Q: The target is a bacterial DNA-binding stress response protein of the Dps family.

Its sequence: MSATTTLKEQVLTTLKREQANAVVMYLNYKKYHWLTYGPLFRDLHLLFEEQGSEVFAMIDELAERSLMLDGQPVADPADYLKVATVTPSSGQLTVKQMIEEAIANHELIITEMHQDAEIATEAGDIGTADLYTRLVQTHQKHRWFLKEFLAKGDGLVS

The starting minibinder: GNSSNVDPDAIPETLIEYVEQNLVLVEQHIEELEASGDYEEEYMQELYEAREELKEMLRVLRAQ

Predicted starting complex, target first:
């Protein structure tokens, strides 16, 4: 059993994990962007690029928050896949599988960031809790847009 | 092709492995489209750019 971990140490641990998740999620979006195909190609090609860019921006926000708290972000490229809970996308996917994988990963991150925000709040760290609250909203919007591609029918013909 | 010893179906353990797998997948997609001849020029140009971006990512990662 480890010694008692301070709330600040727990907050810093969440920041490292979510930074690593953002890195993996960004690379997954680049893969989808490069490899999407089919009749929805232009819409998905653009969507994956836009959502990937928004996730990319989260990497620096999370790393800088660690530094603001006198902690350290994940810096060694060898550590990102060990720290992340989001799995790198492997293999050749159908377009539907790309969308479903992205949705599942956003759901994982949303669930974690709800818990991360609770930890930050308990620590008295309203700044980190606010960061996670805002990032959750972005992930929820990304998930919403993706789910619309899986809707039954195209909305033009009932 | 150039990445024949890379298994794109394996779960990568490093960022280098992940980028290598994606390069294999992009190169395979390019080859399939070139062989079929059934493609739009704009989309092929984006795939060629992706291939070059992946190669540059690998160069940077390997120089570390």
């Amino acid at each position: 059993m480890s010694a008692t971990t301070t709330l600040k140490e727990q907050v810093l641990t969440t920041l490292k994990r979510e930074q690593a998740n953002a890195v993996v999620m960004y690379l997954n979006y680049k893969k989808y962007h490069w490899l999407t195909y089919g009749p929805l190609f232009r819409d998905l090609h653009l969507l994956f690029e836009e959502q990937g860019s928004e996730v990319f921006a989260m990497i620096d926000e999370l790393a800088e928050r660690s530094l603001m708290l006198d902690g350290q972000p994940v810096a060694d490229p060898a550590d990102y896949l060990k720290v992340a809970t989001v799995t790198p996308s492997s293999g050749q996917l159908t377009v539907k599988q790309m969308i479903e994988e992205a949705i599942a990963n956003h759901e994982l991150i949303i669930t974690e960031m709800h818990q991360d925000a609770e930890i930050a709040t308990e620590a008295g760290d309203i700044g980190t809790a606010d960061l996670y609250t805002r990032l959750v909203q972005t992930h929820q919007k990304h998930r919403w847009f993706l789910k619309e591609f899986l809707a039954k029918g195209d909305g033009l013909v009932s | 092709g150039n990445s024949s010893n890379v298994d794109p179906d394996a779960i990568p353990e490093t960022l280098i492995e992940y980028v290598e797998q994606n390069l294999v997948l992009v190169e395979q997609h390019i080859e399939e489209l070139e062989a079929s001849g059934d493609y739009e020029e704009e989309y092929m140009q984006e795939l060629y750019e992706a291939r070059e971006e992946l190669k540059e990512m690998l160069r940077v990662l390997r120089a570390q």

A: Every structure and outcome here is a computed prediction, and none has been measured.

Q: The first candidate mutates Y to G at position 18, in the binder's first helix. The tyrosine rests on the target's L27 and P88 and hydrogen-bonds to N28 and the S89 backbone. What happens?

A: It ranks worse, with no reliable placement on the target. Glycine probably costs both the ring's packing and the hydroxyl's bonding. The starting design remains the reference for comparison.

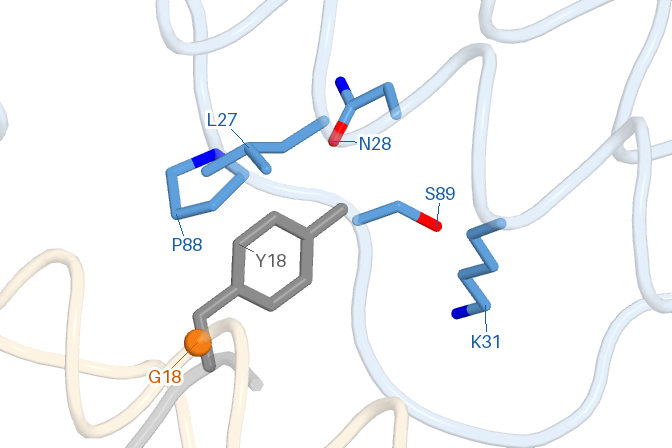
Y to G at position 18 near the target's L27, N28 and P88, with the old side chain gray, the new orange and target residues blue. Each close-up shows one of several predicted models, with close polar atoms joined by dashes; the text goes by what most predictions agree on, which may be fewer bonds.

Q: What about P to E at position 12 with E to L at position 42? The loop proline lies against the target's P88, and the glutamate, in the second helix, grazes its R42.

A: The pair ranks far worse, and the binding mode becomes uncertain. A charge may suit that nonpolar contact poorly, though either mutation could be responsible.

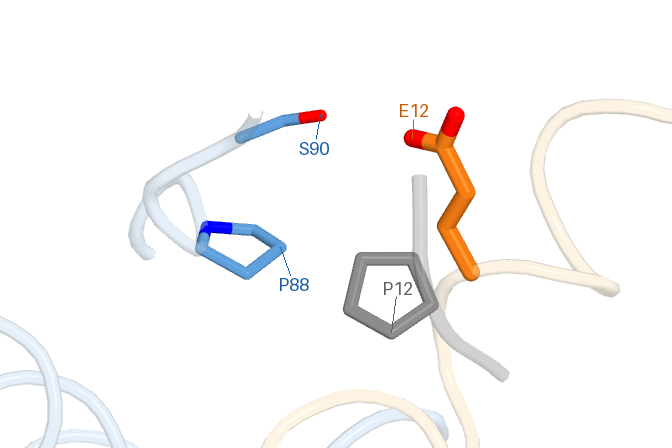
P to E at position 12, by the target's P88 and S90.

Q: And Y to H at position 43, where the second helix meets the target's F41?

A: This is expected to help, and becomes the reference. Histidine still leans on F41. Elsewhere, the binder's Y18 now packs against the target's S89 and trades its bond to that backbone for bonds to the L27 and N28 backbone. The smaller ring may let the binder settle differently.

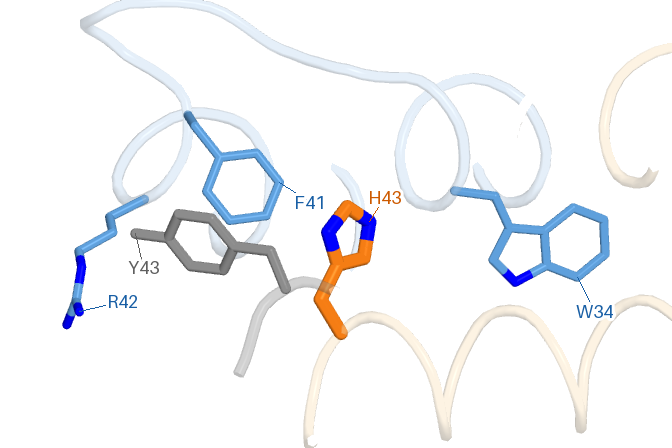
Y to H at position 43, with the target's W34, F41 and R42.

Q: Next come A to L at position 50 and E to D at position 53, both in the second helix. The alanine touches the target's W34, and the glutamate forms a salt bridge with K30.

A: Together they rank far worse, without a dependable pose. Leucine may crowd W34, and the shorter aspartate may fall short of K30.

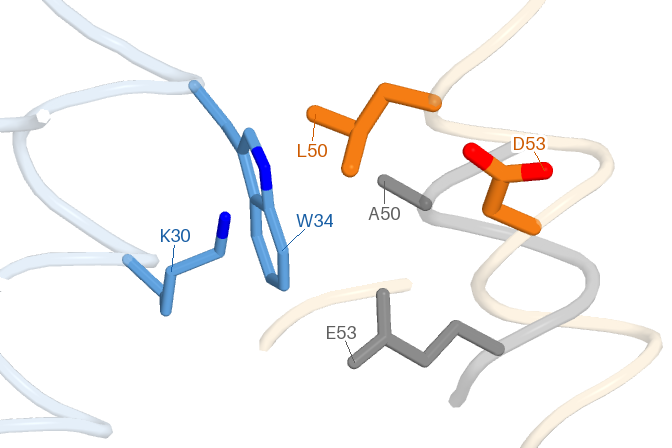
A to L at position 50 and E to D at position 53, facing the target's K30 and W34.

Q: How about T to I at position 14, a loop residue that only brushes the target's L81?

A: It is expected to hurt badly, and no convincing complex emerges. So faint a contact doesn't explain that. Threonines just ahead of a helix often cap it, which isoleucine cannot do, so the cause may lie in the binder's fold.

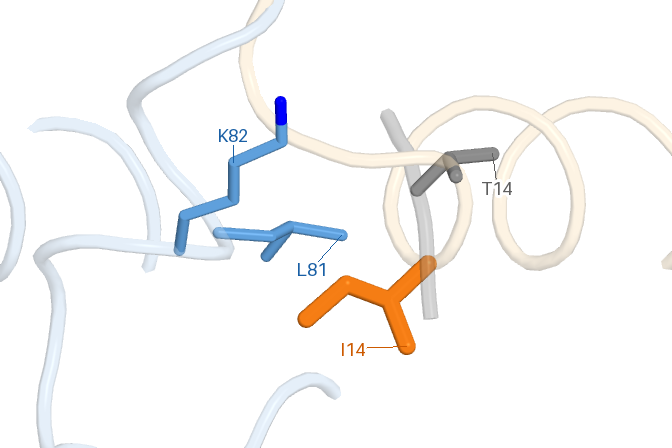
T to I at position 14, overlaid on the earlier pose near the target's L81 and K82.

Q: The binder's loop residue P8 makes a backbone-to-backbone hydrogen bond with the target's G91. What does P to Q at position 8 do?

A: The ranking hardly moves, so the reference stays. Glutamine keeps the bond, presumably because it needs no particular side chain.

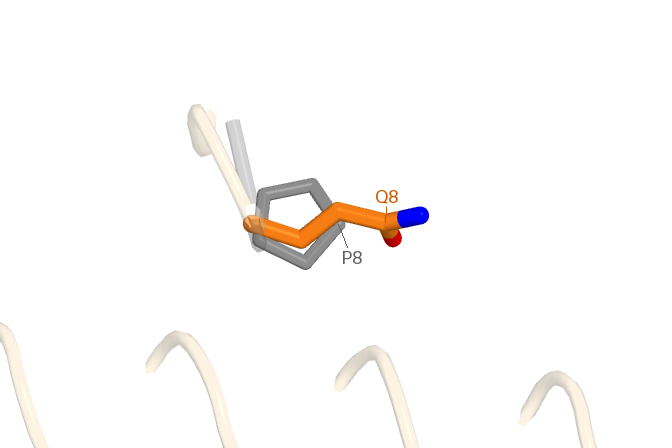
P to Q at position 8, with no target residue near enough to draw.

Q: Take A to G at position 50, against the target's W34, with Q to F at position 64, the binder's tail end, which skims the target's P77.

A: This candidate ranks better, and both mutations carry forward. Glycine has little contact with W34, while phenylalanine packs against P77. The binder's L15 sits against the target's V23, Y80 and L81, though its Y18 gives up the L27 and N28 backbone bonds and its L25 leaves G91. Aromatic rings pair well with proline, but neither mutation can be credited alone.

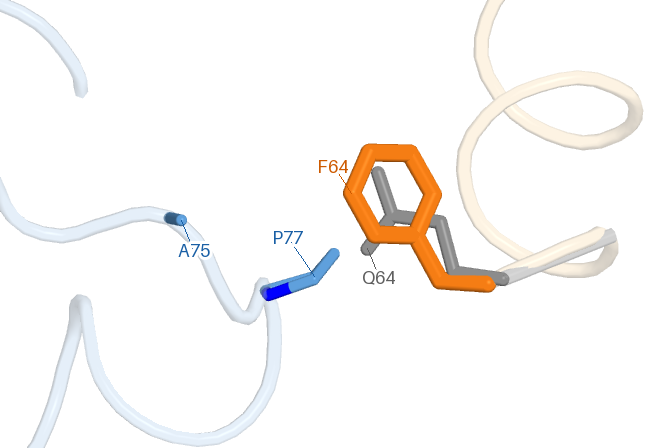
Q to F at position 64 by the target's A75 and P77, with the old binder overlaid on the new pose.

Q: What of Y to W at position 18 plus L to E at position 25? The tyrosine packs on the target's L27, P88 and S89, bonding to N28 and the S89 backbone. The leucine, further along the first helix, touches L35 and Q92.

A: That ranks far worse. Tryptophan lies on the target's L27 and W34 without those hydrogen bonds, and glutamate pairs with K31. The binder's L15 shifts from the target's V23 and Y80 to P77, suggesting the larger ring displaces the helix.

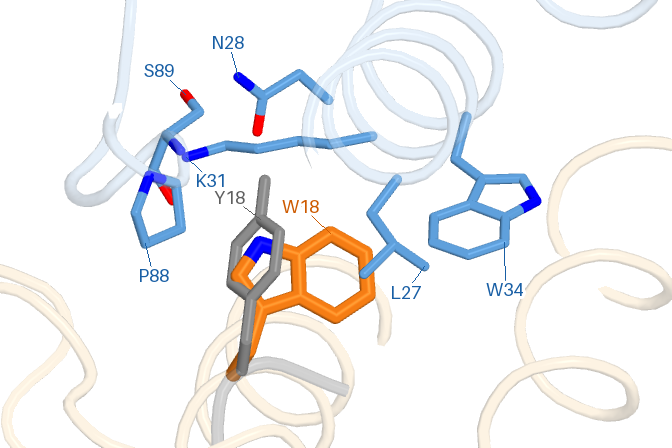
Y to W at position 18, among the target's L27, N28, W34 and P88.

Q: Suppose Y to W at position 18 comes instead with N to L at position 22, a first-helix residue touching the target's K31.

A: The combination is expected to hurt. Tryptophan spreads over the target's V24, L27, N28, L81 and P88 and bonds to the S89 backbone, while leucine meets K31 and W34. The hydrogen bond to N28 is missing, which may outweigh the added packing.

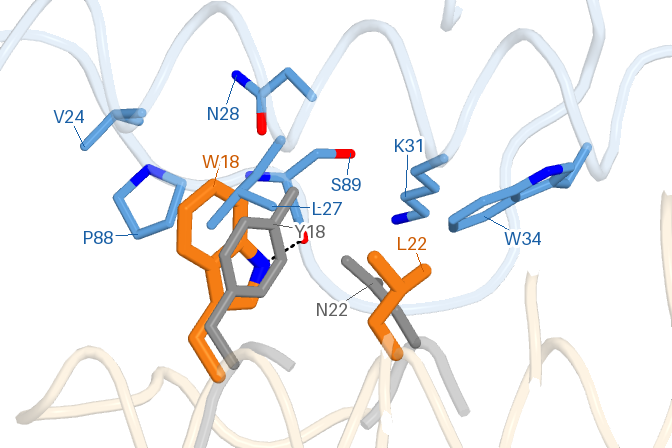
Y to W at position 18 and N to L at position 22, near the target's L27, N28, K31 and W34.

Q: And L to E at position 25 alone, replacing the leucine on the target's L35 and Q92?

A: It ranks about level and is not kept. Glutamate stays against L35 and forms a salt bridge with K31, perhaps offsetting lost packing, such as the binder's L15 on the target's L81. This points to tryptophan, alone or in combination, as the trouble in the earlier pairing with this glutamate.

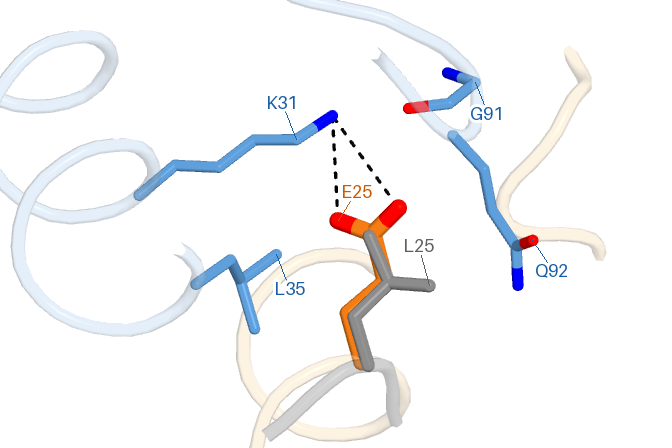
L to E at position 25, beside the target's K31, L35 and Q92.

Q: Late in the second helix, the binder's L61 rests on the target's P77. How does L to V at position 61 fare?

A: It ranks worse. Valine holds no lasting contact with the target, probably being too short to reach P77.

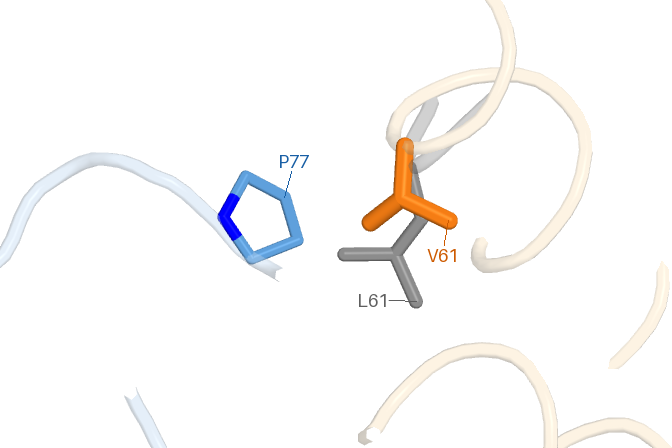
L to V at position 61, opposite the target's P77.

Q: Now N to Y at position 22 and E to D at position 53. The asparagine touches the target's K31, and the glutamate pairs with K30 and lies along W34.

A: These are expected to hurt. Tyrosine reaches the target's L27, K31 and S89, bonding to the S89 backbone, but aspartate loses the salt bridge and only grazes W34. The binder's P8 and P12 also leave the target's G91 and P88. Either the short acid or the bulky ring could be the cause.

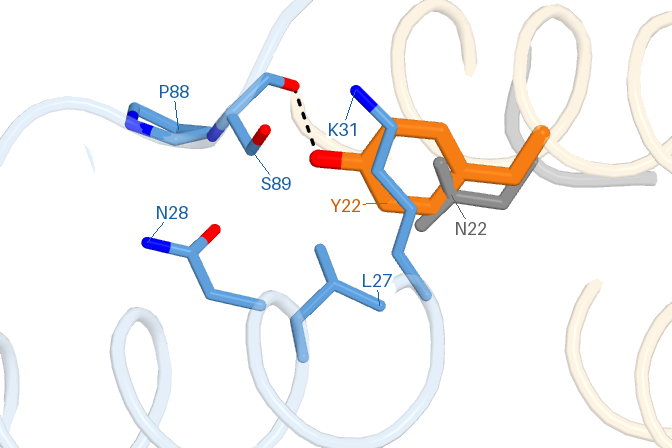
N to Y at position 22, near the target's L27, K31 and S89.

Q: What about P to K at position 12 with L to Y at position 15? The proline sits on the target's L81 and P88, and the first-helix leucine on V23, Y80 and L81.

A: The candidate ranks far worse and has no trustworthy pose. A charge and a larger ring may each fit this nonpolar patch badly.

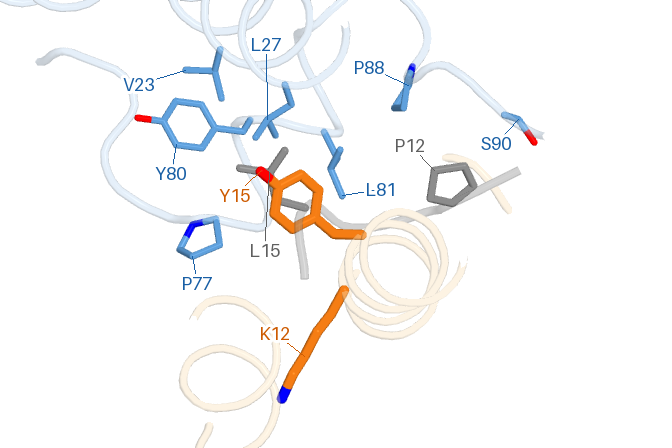
P to K at position 12 and L to Y at position 15, by the target's V23, Y80, L81 and P88.

Q: The binder's L54, in the second helix, packs against the target's W34. What follows from L to K at position 54?

A: It ranks worse. Lysine makes only glancing contact with K30 and W34, and the binder's E53 comes off W34. Likely a hydrophobic contact is traded for a positive charge near the target's own lysine.

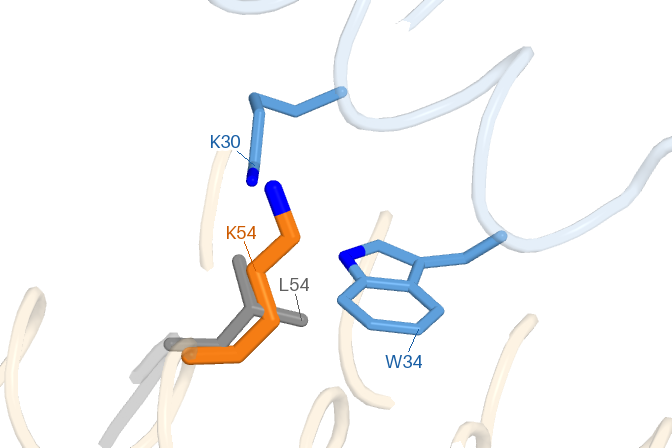
L to K at position 54, with the target's K30 and W34.

Q: And L to M at position 47, another second-helix leucine on the target's W34?

A: Little change is expected, and the reference stands. Methionine barely reaches W34, and the binder's E53 loses touch with it too, so this particular packing seems to have some slack.

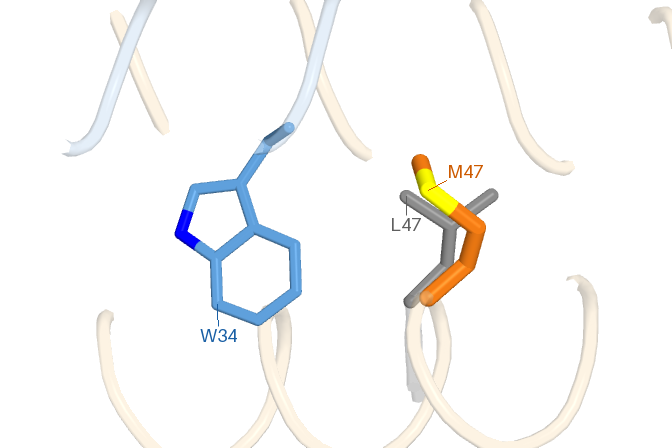
L to M at position 47, next to the target's W34.

Q: How does P to T at position 12 do by itself, replacing the proline on the target's L81 and P88?

A: It ranks far worse, with the binder's placement unresolved. Even an uncharged substitute fares badly, so proline's ring and its stiffening of the loop probably matter. That could also account for the glutamate and lysine results here.

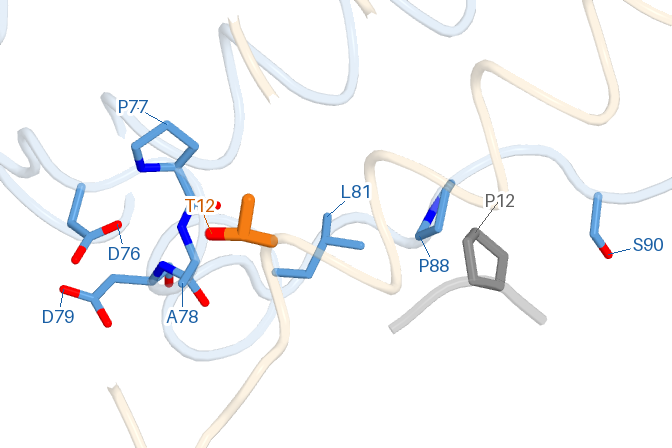
P to T at position 12, overlaid on the earlier pose near the target's L81 and P88.

Q: Consider N to I at position 22, where the asparagine touches the target's K31.

A: This is expected to help, and is the new reference. Isoleucine packs against the target's L27 as well as K31, and the backbone of the binder's D9 and A10 bonds to S90, although its E53 and L54 slip off W34. A compact hydrophobic side chain seems to suit L27 and the lysine's nonpolar stem. Leucine might too, but it appeared only alongside tryptophan at position 18.

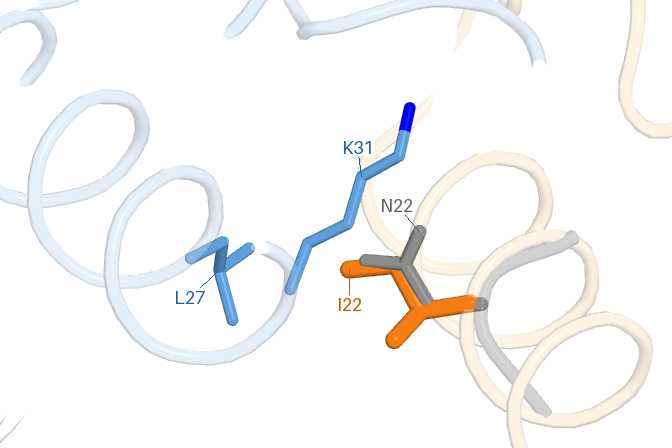
N to I at position 22, against the target's L27 and K31.

Q: Then L to Q at position 15 with I to H at position 22? The leucine contacts the target's V23, Y80 and L81, and the isoleucine L27 and K31.

A: A far worse ranking results, with no clear binding mode. Both mutations put polar groups into nonpolar contacts, a plausible cause, though their shares can't be separated.

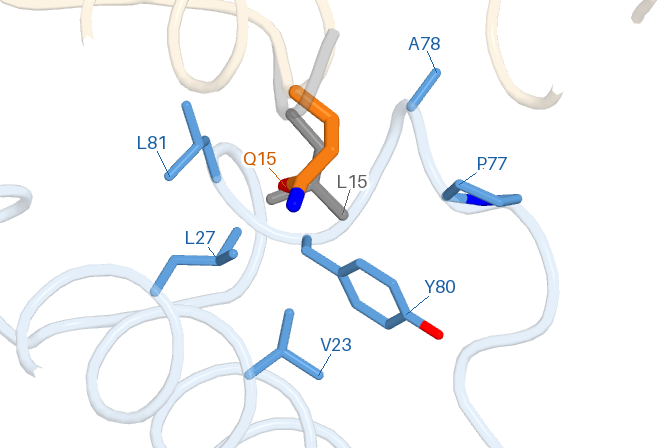
L to Q at position 15, facing the target's V23, Y80 and L81.

Q: Which design is best overall?

A: The one combining N to I at position 22, Y to H at position 43, A to G at position 50 and Q to F at position 64. It ranks far better than the start, and its interface is predicted with confidence.

Its sequence: GNSSNVDPDAIPETLIEYVEQILVLVEQHIEELEASGDYEEEHMQELYEGREELKEMLRVLRAF

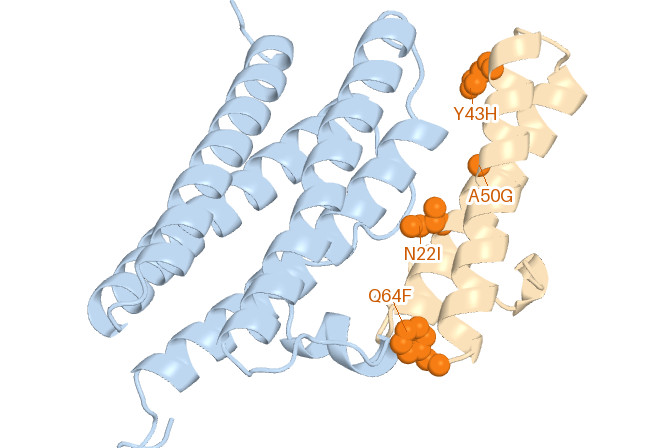
The final complex, with the target pale blue, the binder pale orange and side chains that differ from the start as orange spheres.

Q: So what does this target want from a binder?

A: The predictions favor a tyrosine at binder position 18, packing on the target's L27 and P88 while hydrogen-bonding to N28 and S89. Around it they favor proline at 12, threonine at 14 and isoleucine at 22, and probably leucine at 15 for the target's V23, Y80 and L81.

Along the binder's second helix, they favor histidine at 43 against the target's F41, leucine over lysine at 54, and a full-length leucine at 61 for P77. Mutations tested only in pairs suggest a small residue at 50, glutamate at 53 to reach the target's K30, and an aromatic at 64. Binder positions 8, 25 and 47 tolerate the substitutes tried.

The predictions argue against replacing the binder's P12, T14 or Y18, shortening side chains that only just reach, and putting polar or oversized groups on the target's nonpolar patches.